An asparagine, able both to donate and to accept hydrogen bonds, sits beside a patch of leucine and isoleucine side chains on a helix of PhoP, an alkaline phosphatase synthesis transcriptional regulatory protein from Syntrophus. This surface was the target of a 63-residue, three-helix minibinder. All structures were computed, and each effect reflects how a predicted interface was rated rather than any measurement.

Target sequence: MTQTGKLILVVDDDPNLRLLLAINLEKAGFKTLEASNGVKALQLLQDHKQDPVPDLIVTDAVMPLLDGYGLIREVRSEPAFSRIPLILLTGNDGGQPVENAIRPDSYQKKPFIFSDLLAKVENLLARV

Starting binder: MMERLRKQFEESLAEAKTEEQFEKTYKFAPGMLEILEGDPDATPEGFEFAYQAMARVRAKAAQ

This is the structural model for those sequences.
């Protein structure tokens, strides 16, 4: 089962982690877009609204300007993007009760090894 | 690939000022090693750069 060619948006204000994630995803066969915060992520989504929309978003929870939960809210509120699966990178297990409007499809606890994140990416992209 | 990693590491190290920034730059090295270990085209020079990166961060942080 291959998911090569799928487009993943990576959102993280740490340019080191963002690049490492992008390279690892590219080596696994995905295409990537990168944004350094939630505001820039939203702008990329709007610029691609009628073009290749990302198939999945990986976002850090804590970022300046618009954080990961705020990004989820905005993505969920726009019909063109509302169904894009989201993985939230967090320093806790993500067990906090949150409203559905800001609930990611999966949480990835930091620190993590890339294979754990990749498994979550592949699982979410394989759903019908 | 190594060119992208090298450029980002050098920029990160050049801009590091706080303990948090140095730690983020330091942690780049094991991430680079993980990528290189999975790359059949990786060279001894790439591994040497990644190993030396940790020492370079510590040396600058001590200034």
């Amino acid at each position: 089962m291959t998911q090569t060619g799928k487009l993943i948006l990576v959102v993280d204000d740490d340019p080191n982690l963002r690049l490492l994630l992008a390279i690892n995803l590219e080596k696994a066969g995905f295409k990537t877009l990168e944004a350094s915060n939630g505001v820039k992520a939203l702008q990329l989504l709007q610029d691609h609204k009628q073009d290749p929309v990302p198939d999945l978003i990986v976002t850090d929870a804590v970022m300046p300007l618009l954080d990961g939960y705020g990004l989820i809210r905005e993505v969920r509120s726009e019909p063109a993007f509302s169904r894009i699966p989201l993985i939230l990178l967090t320093g806790n297990d993500g067990g906090q009760p949150v409203e559905n409007a800001i609930r990611p499809d999966s949480y990835q606890k930091k620190p993590f090894i890339f294979s754990d994140l990749l498994a979550k990416v592949e699982n979410l992209l394989a759903r019908v | 690939m190594m060119e992208r990693l090298r450029k980002q590491f050098e920029e990160s190290l050049a801009e590091a000022k706080t303990e948090e920034q140095f730690e983020k730059t330091y942690k780049f090295a094991p991430g680079m090693l993980e990528i290189l270990e999975g790359d059949p085209d990786a060279t001894p020079e790439g591994f040497e750069f990644a190993y030396q990166a940790m020492a370079r961060v510590r040396a600058k942080a001590a200034q």

In the starting model, the asparagine, target Asn16, formed hydrogen bonds with binder Gln8, Ser12 and the backbone at Lys24. The target's Leu19, Leu20 and Ile23 made up the nonpolar patch, with its charged Glu26, Lys27 and Glu34 beyond. Each mutant was made from the running best and compared with it.

## Gln8Arg

Binder Gln8, in helix 1, lay against target Pro15 and Leu19 and hydrogen-bonded to Asn16. The Gln8Arg replacement boosted predicted affinity and was carried forward. Arginine kept those interactions and also packed against Asn16, suggesting that its longer chain covered more surface while still donating a hydrogen bond.

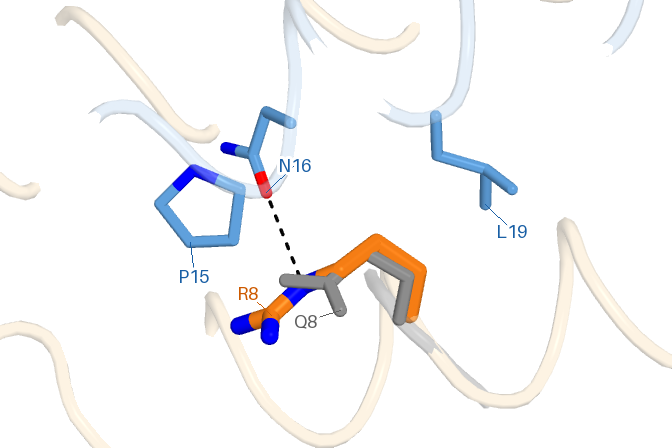
Gln8Arg, with the old side chain in gray, the new one in orange, and target Pro15, Asn16 and Leu19 in blue. Here and below, any dashes link polar atoms that lie close in one sampled model; the description keeps to bonds found in a majority of the models.

## Leu5Ile

Binder Leu5, also in helix 1, rested on target Ile23. Applied to this binder, Leu5Ile was predicted to be detrimental and was dropped. Isoleucine still reached Ile23. Elsewhere, binder Lys24 gained contact with target Asp14 and Ile35 gained a backbone hydrogen bond to Lys27, but binder Asp39 lost the salt bridge it had made with Lys27. Branching nearer the backbone may have shifted how the helix sat.

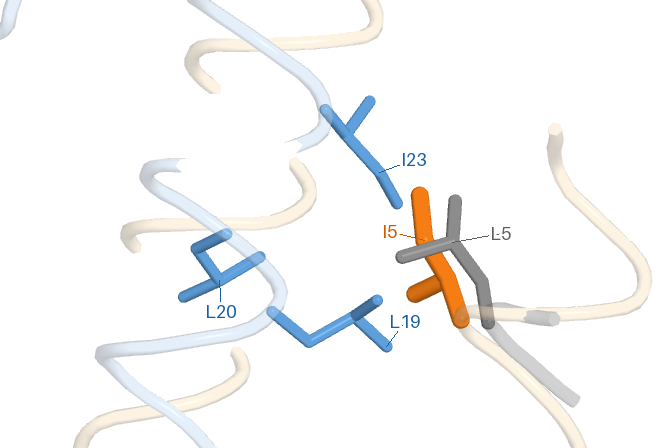
Leu5Ile beside target Leu19, Leu20 and Ile23.

## Ala59Arg

Binder Ala59, in helix 3, had no lasting contact with the target. Ala59Arg probably made no real difference to modelled binding, and the running best stood. The arginine did not engage the target either.

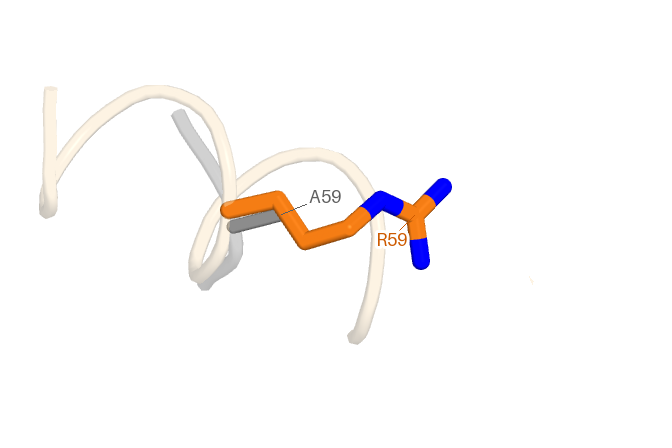
Ala59Arg, with no target residue near enough to draw.

## Arg4Leu, Phe28His and Asp39Gln

Binder Arg4, in helix 1, touched target Leu19 and Ile23 and formed salt bridges with Glu26 and Glu34. Phe28, in helix 2, lay on Asn16 and Leu20, while the loop residue Asp39 paired with Lys27. Together, Arg4Leu, Phe28His and Asp39Gln were highly unfavorable for predicted binding. The mutant could not be placed reliably on the target. Removing both charges or making the ring smaller and more polar could each have contributed.

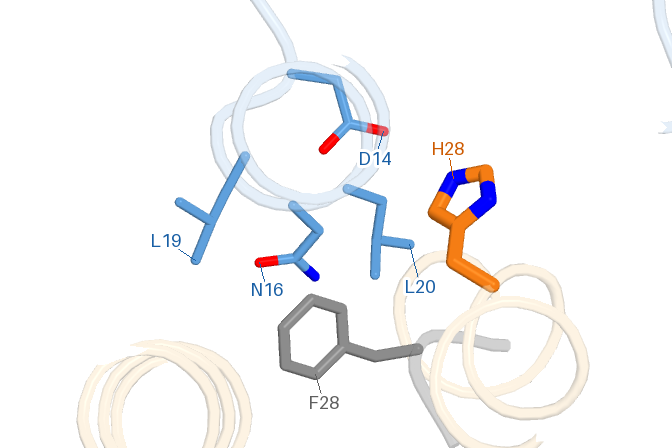
Phe28His laid onto the earlier design's pose, near target Asp14, Asn16, Leu19 and Leu20.

## Lys24Gln and Phe28Leu

In binder helix 2, Lys24 made a backbone hydrogen bond with target Asn16, and Phe28 covered Asn16 and Leu20. With Lys24Gln and Phe28Leu, modelled association was strongly disfavored relative to the running best. No dependable pose emerged. A backbone bond need not depend on the side chain, so suspicion fell on losing the flat ring, though the replacements were not separated.

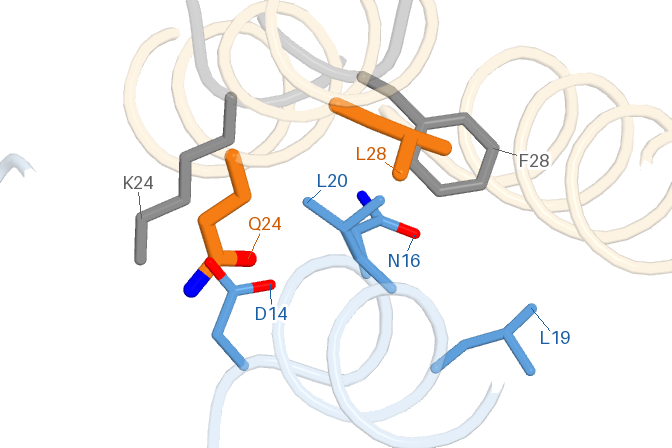
Phe28Leu and Lys24Gln near target Asp14, Asn16, Leu19 and Leu20.

## Met1Thr and Phe28Tyr

Binder Met1, at the chain's tip, leaned on target Ile23 and Lys27, while Phe28 sat on Asn16 and Leu20. Met1Thr with Phe28Tyr severely compromised predicted affinity, leaving the binder's position uncertain. Threonine has less nonpolar reach than methionine, and tyrosine's hydroxyl may have found no room or partner.

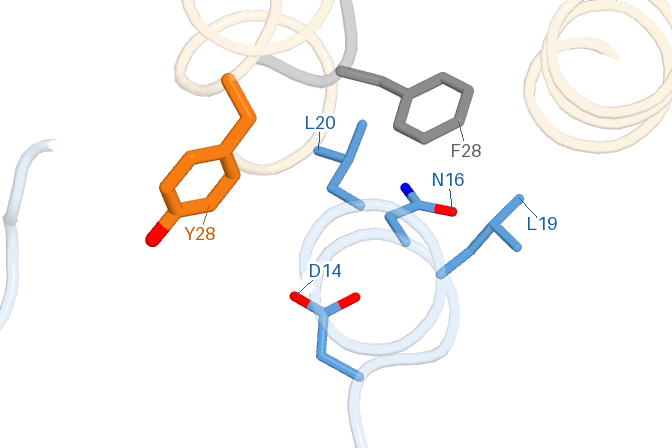
Phe28Tyr laid onto the earlier design's pose, near target Asp14, Asn16, Leu19 and Leu20.

## Arg8Lys

Binder Arg8 spanned target Pro15, Asn16 and Leu19 and hydrogen-bonded to Asn16. Arg8Lys was predicted to be very detrimental to binding, and no trustworthy complex was found. Positive charge alone was apparently insufficient. Arginine and glutamine both end in flat hydrogen-bonding groups, which may suit this spot better than lysine's amine.

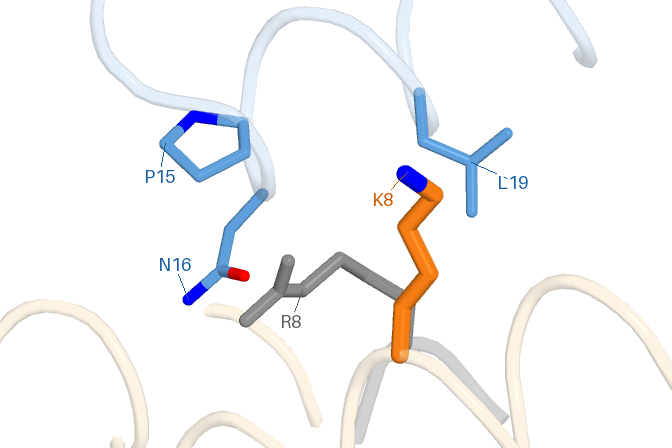
Arg8Lys laid onto the earlier design's pose, beside target Pro15, Asn16 and Leu19.

## Phe28Tyr and Glu34Ile

Binder Phe28 contacted target Asn16 and Leu20, whereas binder Glu34, further along helix 2, only grazed target Phe114. Phe28Tyr with Glu34Ile probably impaired binding greatly, according to the model, which gave no secure pose. Tyrosine had now fared badly with different partners, pointing toward its hydroxyl without isolating it.

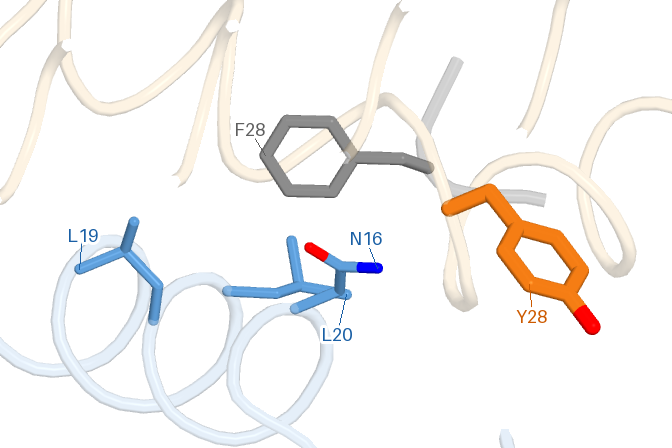
Phe28Tyr near target Asn16, Leu19 and Leu20.

## Pro30Ala and Ala50Val

Neither binder Pro30, in helix 2, nor Ala50, in helix 3, consistently touched the target. Pro30Ala with Ala50Val was favorable for predicted binding, and this mutant became the running best.

The new residues also stayed off the target, while the Lys24 backbone bond to target Asn16 and the packing of binder Ile35 on Leu20 disappeared. The contacts therefore did not explain the gain. Removing a proline may have steadied helix 2, or valine may have improved the binder's internal packing.

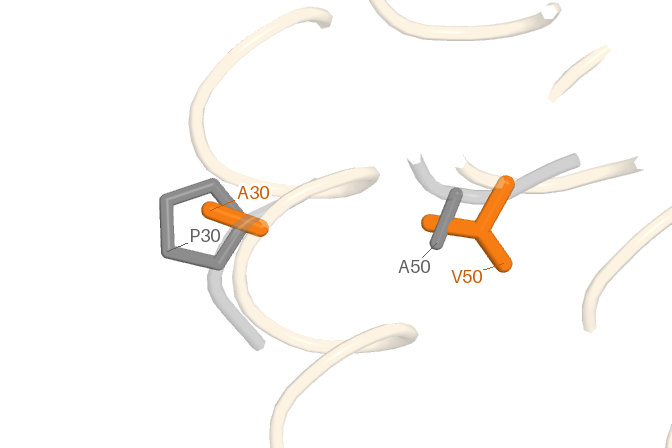
Pro30Ala and Ala50Val, with no target residue near enough to draw.

## Ala53Ser, Met54Phe and Ala59Arg

Binder Ala53, Met54 and Ala59, all in helix 3, lacked any regular target contact. For the binder carrying Ala53Ser, Met54Phe and Ala59Arg, predicted association was favored over the running best, and all three were kept.

None of the new side chains engaged the target, but the Lys24 backbone bond to Asn16 returned, perhaps through a small adjustment of the helical bundle. Ala59Arg had been neutral in an earlier background, which hinted at the other replacements without singling out either.

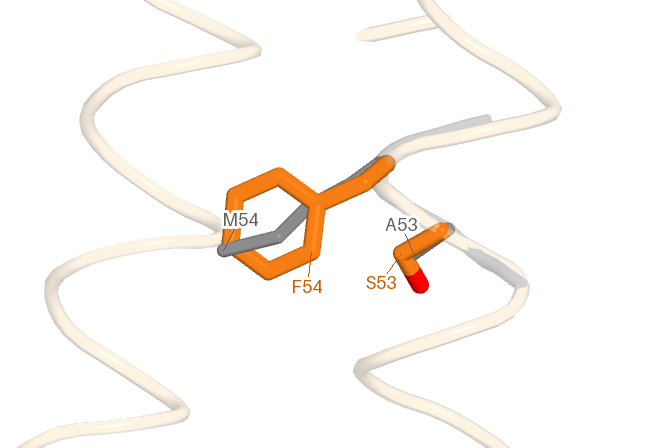
Ala53Ser and Met54Phe, with no target residue near enough to draw.

## Ser12Tyr

Binder Ser12, in helix 1, hydrogen-bonded to target Asn16. Ser12Tyr sharply compromised computed affinity, and the mutant had no well-defined placement. Tyrosine also carries a hydroxyl, but at the far end of a bulky ring, which likely overshot Asn16 and crowded its neighbors.

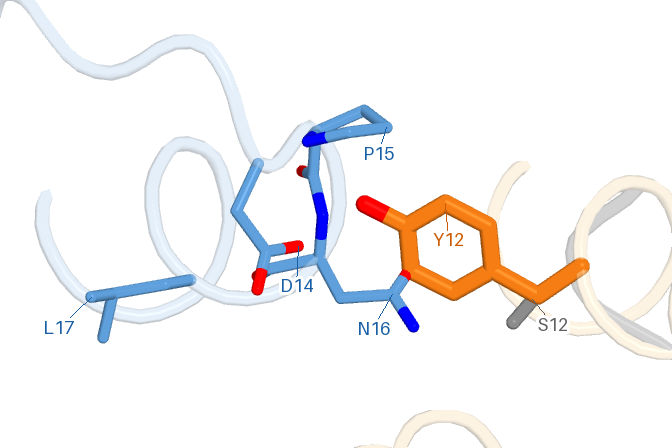
Ser12Tyr laid onto the earlier design's pose, near target Asp14, Pro15, Asn16 and Leu17.

## Arg8Tyr

Binder Arg8 still lay across target Pro15, Asn16 and Leu19, hydrogen-bonded to Asn16. Arg8Tyr was predicted to be highly detrimental, with no credible docking. Tyrosine is flat too, but its rigid ring probably could not bend toward Asn16 as arginine and glutamine could.

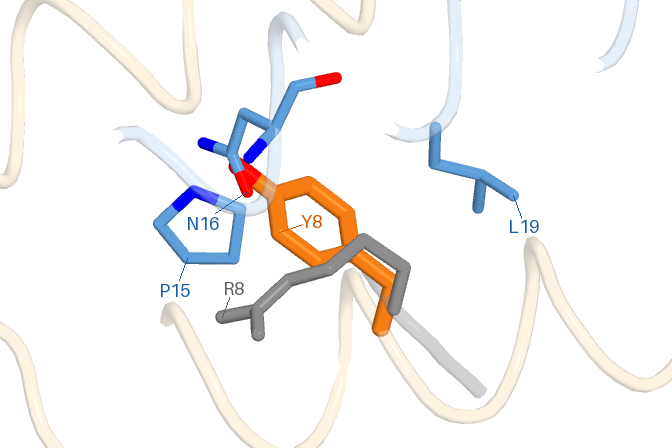
Arg8Tyr laid onto the earlier design's pose, beside target Pro15, Asn16 and Leu19.

## Leu5Glu, Phe28Asn and Asp39Gln

Binder Leu5 met target Ile23, Phe28 met Asn16 and Leu20, and Asp39 paired with Lys27. In the prediction, combining Leu5Glu, Phe28Asn and Asp39Gln impaired binding severely. The complex could not be modelled with confidence. Polar groups now stood in for two hydrophobic ones and a charged partner was gone, so several causes were plausible.

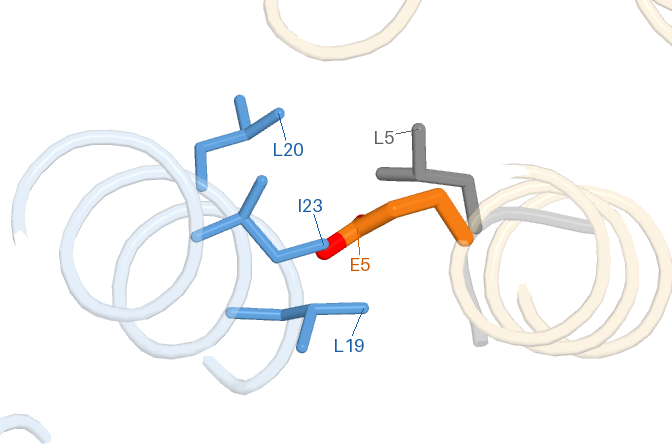
Leu5Glu laid onto the earlier design's pose, near target Leu19, Leu20 and Ile23.

## Leu5Ser

Binder Leu5 packed against target Ile23. Leu5Ser was strongly unfavorable for predicted binding. Serine only brushed Leu19 and Ile23, and neighboring binder Arg4 lost its contact with Ile23. A small polar residue seemingly left the patch poorly covered. Taken with the isoleucine mutant, this suggested that both leucine's hydrophobic bulk and its shape mattered.

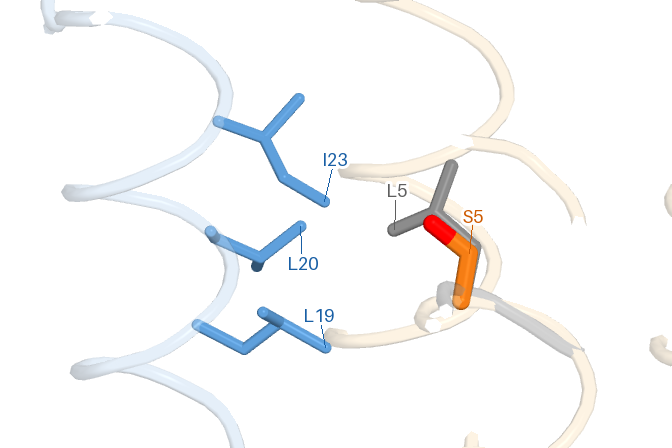
Leu5Ser near target Leu19, Leu20 and Ile23.

## Met1Trp, Lys24Arg and Met32Ile

Binder Met1 rested on target Ile23 and Lys27, the Lys24 backbone bonded to Asn16, and Met32, in helix 2, skimmed Leu20. With Met1Trp, Lys24Arg and Met32Ile, computed association was heavily disfavored relative to the running best.

Trp1 and Ile32 kept their predecessors' contacts, but Arg24 merely grazed target Asp14 and Asn16, without the backbone bond. Binder Leu5 gained contact with Leu19, while Arg8 stopped packing on Asn16. A looser fit around Asn16 may have been responsible, though that backbone bond had been lost before in a mutant that improved.

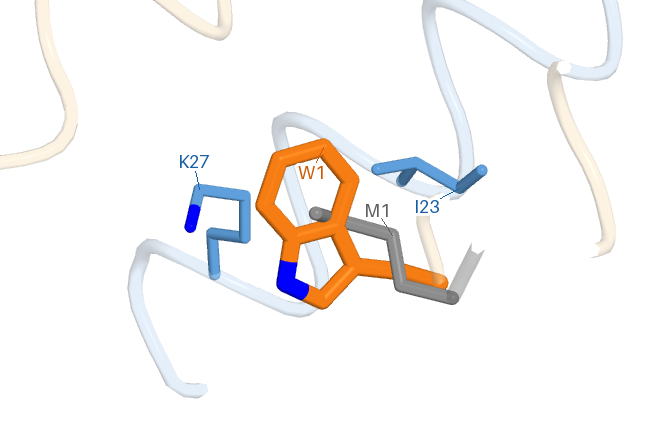
Met1Trp beside target Ile23 and Lys27.

## Phe28His and Asp39Glu

Binder Phe28 lay over target Asn16 and Leu20, and Asp39 formed a salt bridge with Lys27. Phe28His with Asp39Glu greatly compromised predicted affinity, and no convincing pose remained. Since glutamate preserved the charge, the more polar ring was the likelier cause, although the longer acid could also have fitted poorly.

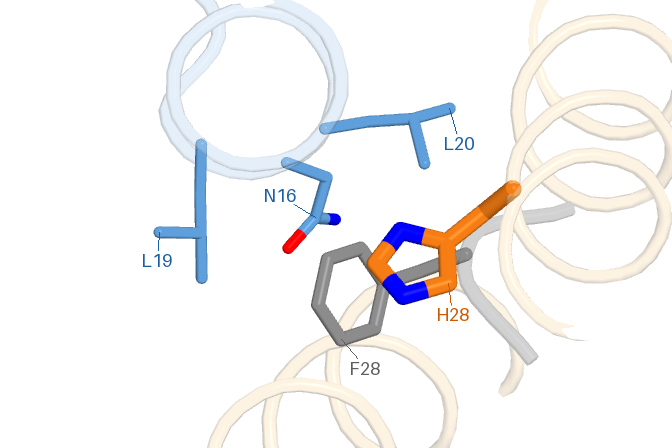
Phe28His near target Asn16, Leu19 and Leu20.

## Arg8Gln, Ala30Pro and Arg59Ala

Binder Arg8 engaged target Pro15, Asn16 and Leu19, while Ala30 and Arg59 made no sustained contact. Arg8Gln, Ala30Pro and Arg59Ala, each restoring a starting residue, were together predicted to be very detrimental.

Gln8 nevertheless kept the same partners and the hydrogen bond, and binder Ile35 regained contact with target Leu20. The contacts thus did not account for the drop, although it agreed with the earlier preference for arginine and a possible cost of proline in helix 2.

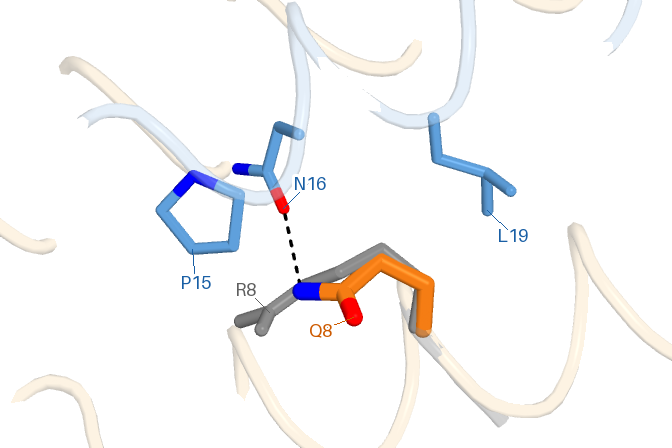
Arg8Gln beside target Pro15, Asn16 and Leu19.

## The resulting binder

The best design overall carried Gln8Arg, Pro30Ala, Ala50Val, Ala53Ser, Met54Phe and Ala59Arg. Its predicted binding was far better than that of the starting binder, and its interface was modelled with confidence.

Final binder: MMERLRKRFEESLAEAKTEEQFEKTYKFAAGMLEILEGDPDATPEGFEFVYQSFARVRRKAAQ

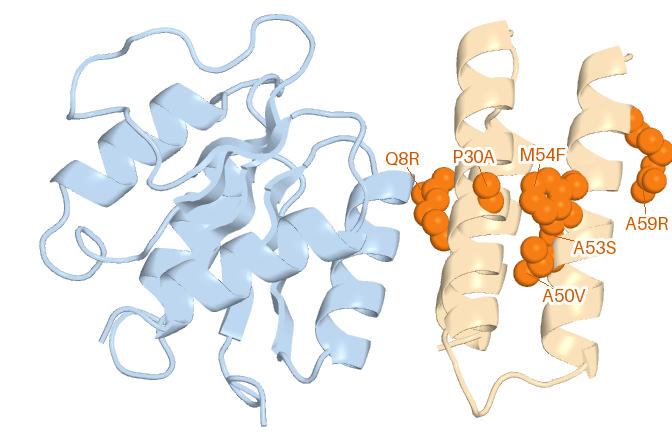
The final complex, with the target pale blue, the binder pale orange, and side chains that differ from the start as orange spheres.

## What this target wants

The predictions favored surrounding target Asn16 with arginine at binder position 8, a small hydrogen-bonding serine at 12, the backbone at 24 and phenylalanine at 28, which also covered Leu20. Every mutant lacking Phe28 fared far worse, although it was never replaced alone.

Target Ile23 was best served by leucine at binder position 5, supported by Met1 and by Ile35, which was never varied. At the edge, binder Arg4 complemented target Glu26 and Glu34, and Asp39 complemented Lys27, though these charges were changed only in combinations. Replacements away from the interface, in helices 2 and 3, also brought predicted gains.

The models argued against lysine or tyrosine at binder position 8, a bulky ring at 12, and a small polar or beta-branched residue at 5. Less directly, they warned against giving up phenylalanine at 28, even for its close relatives.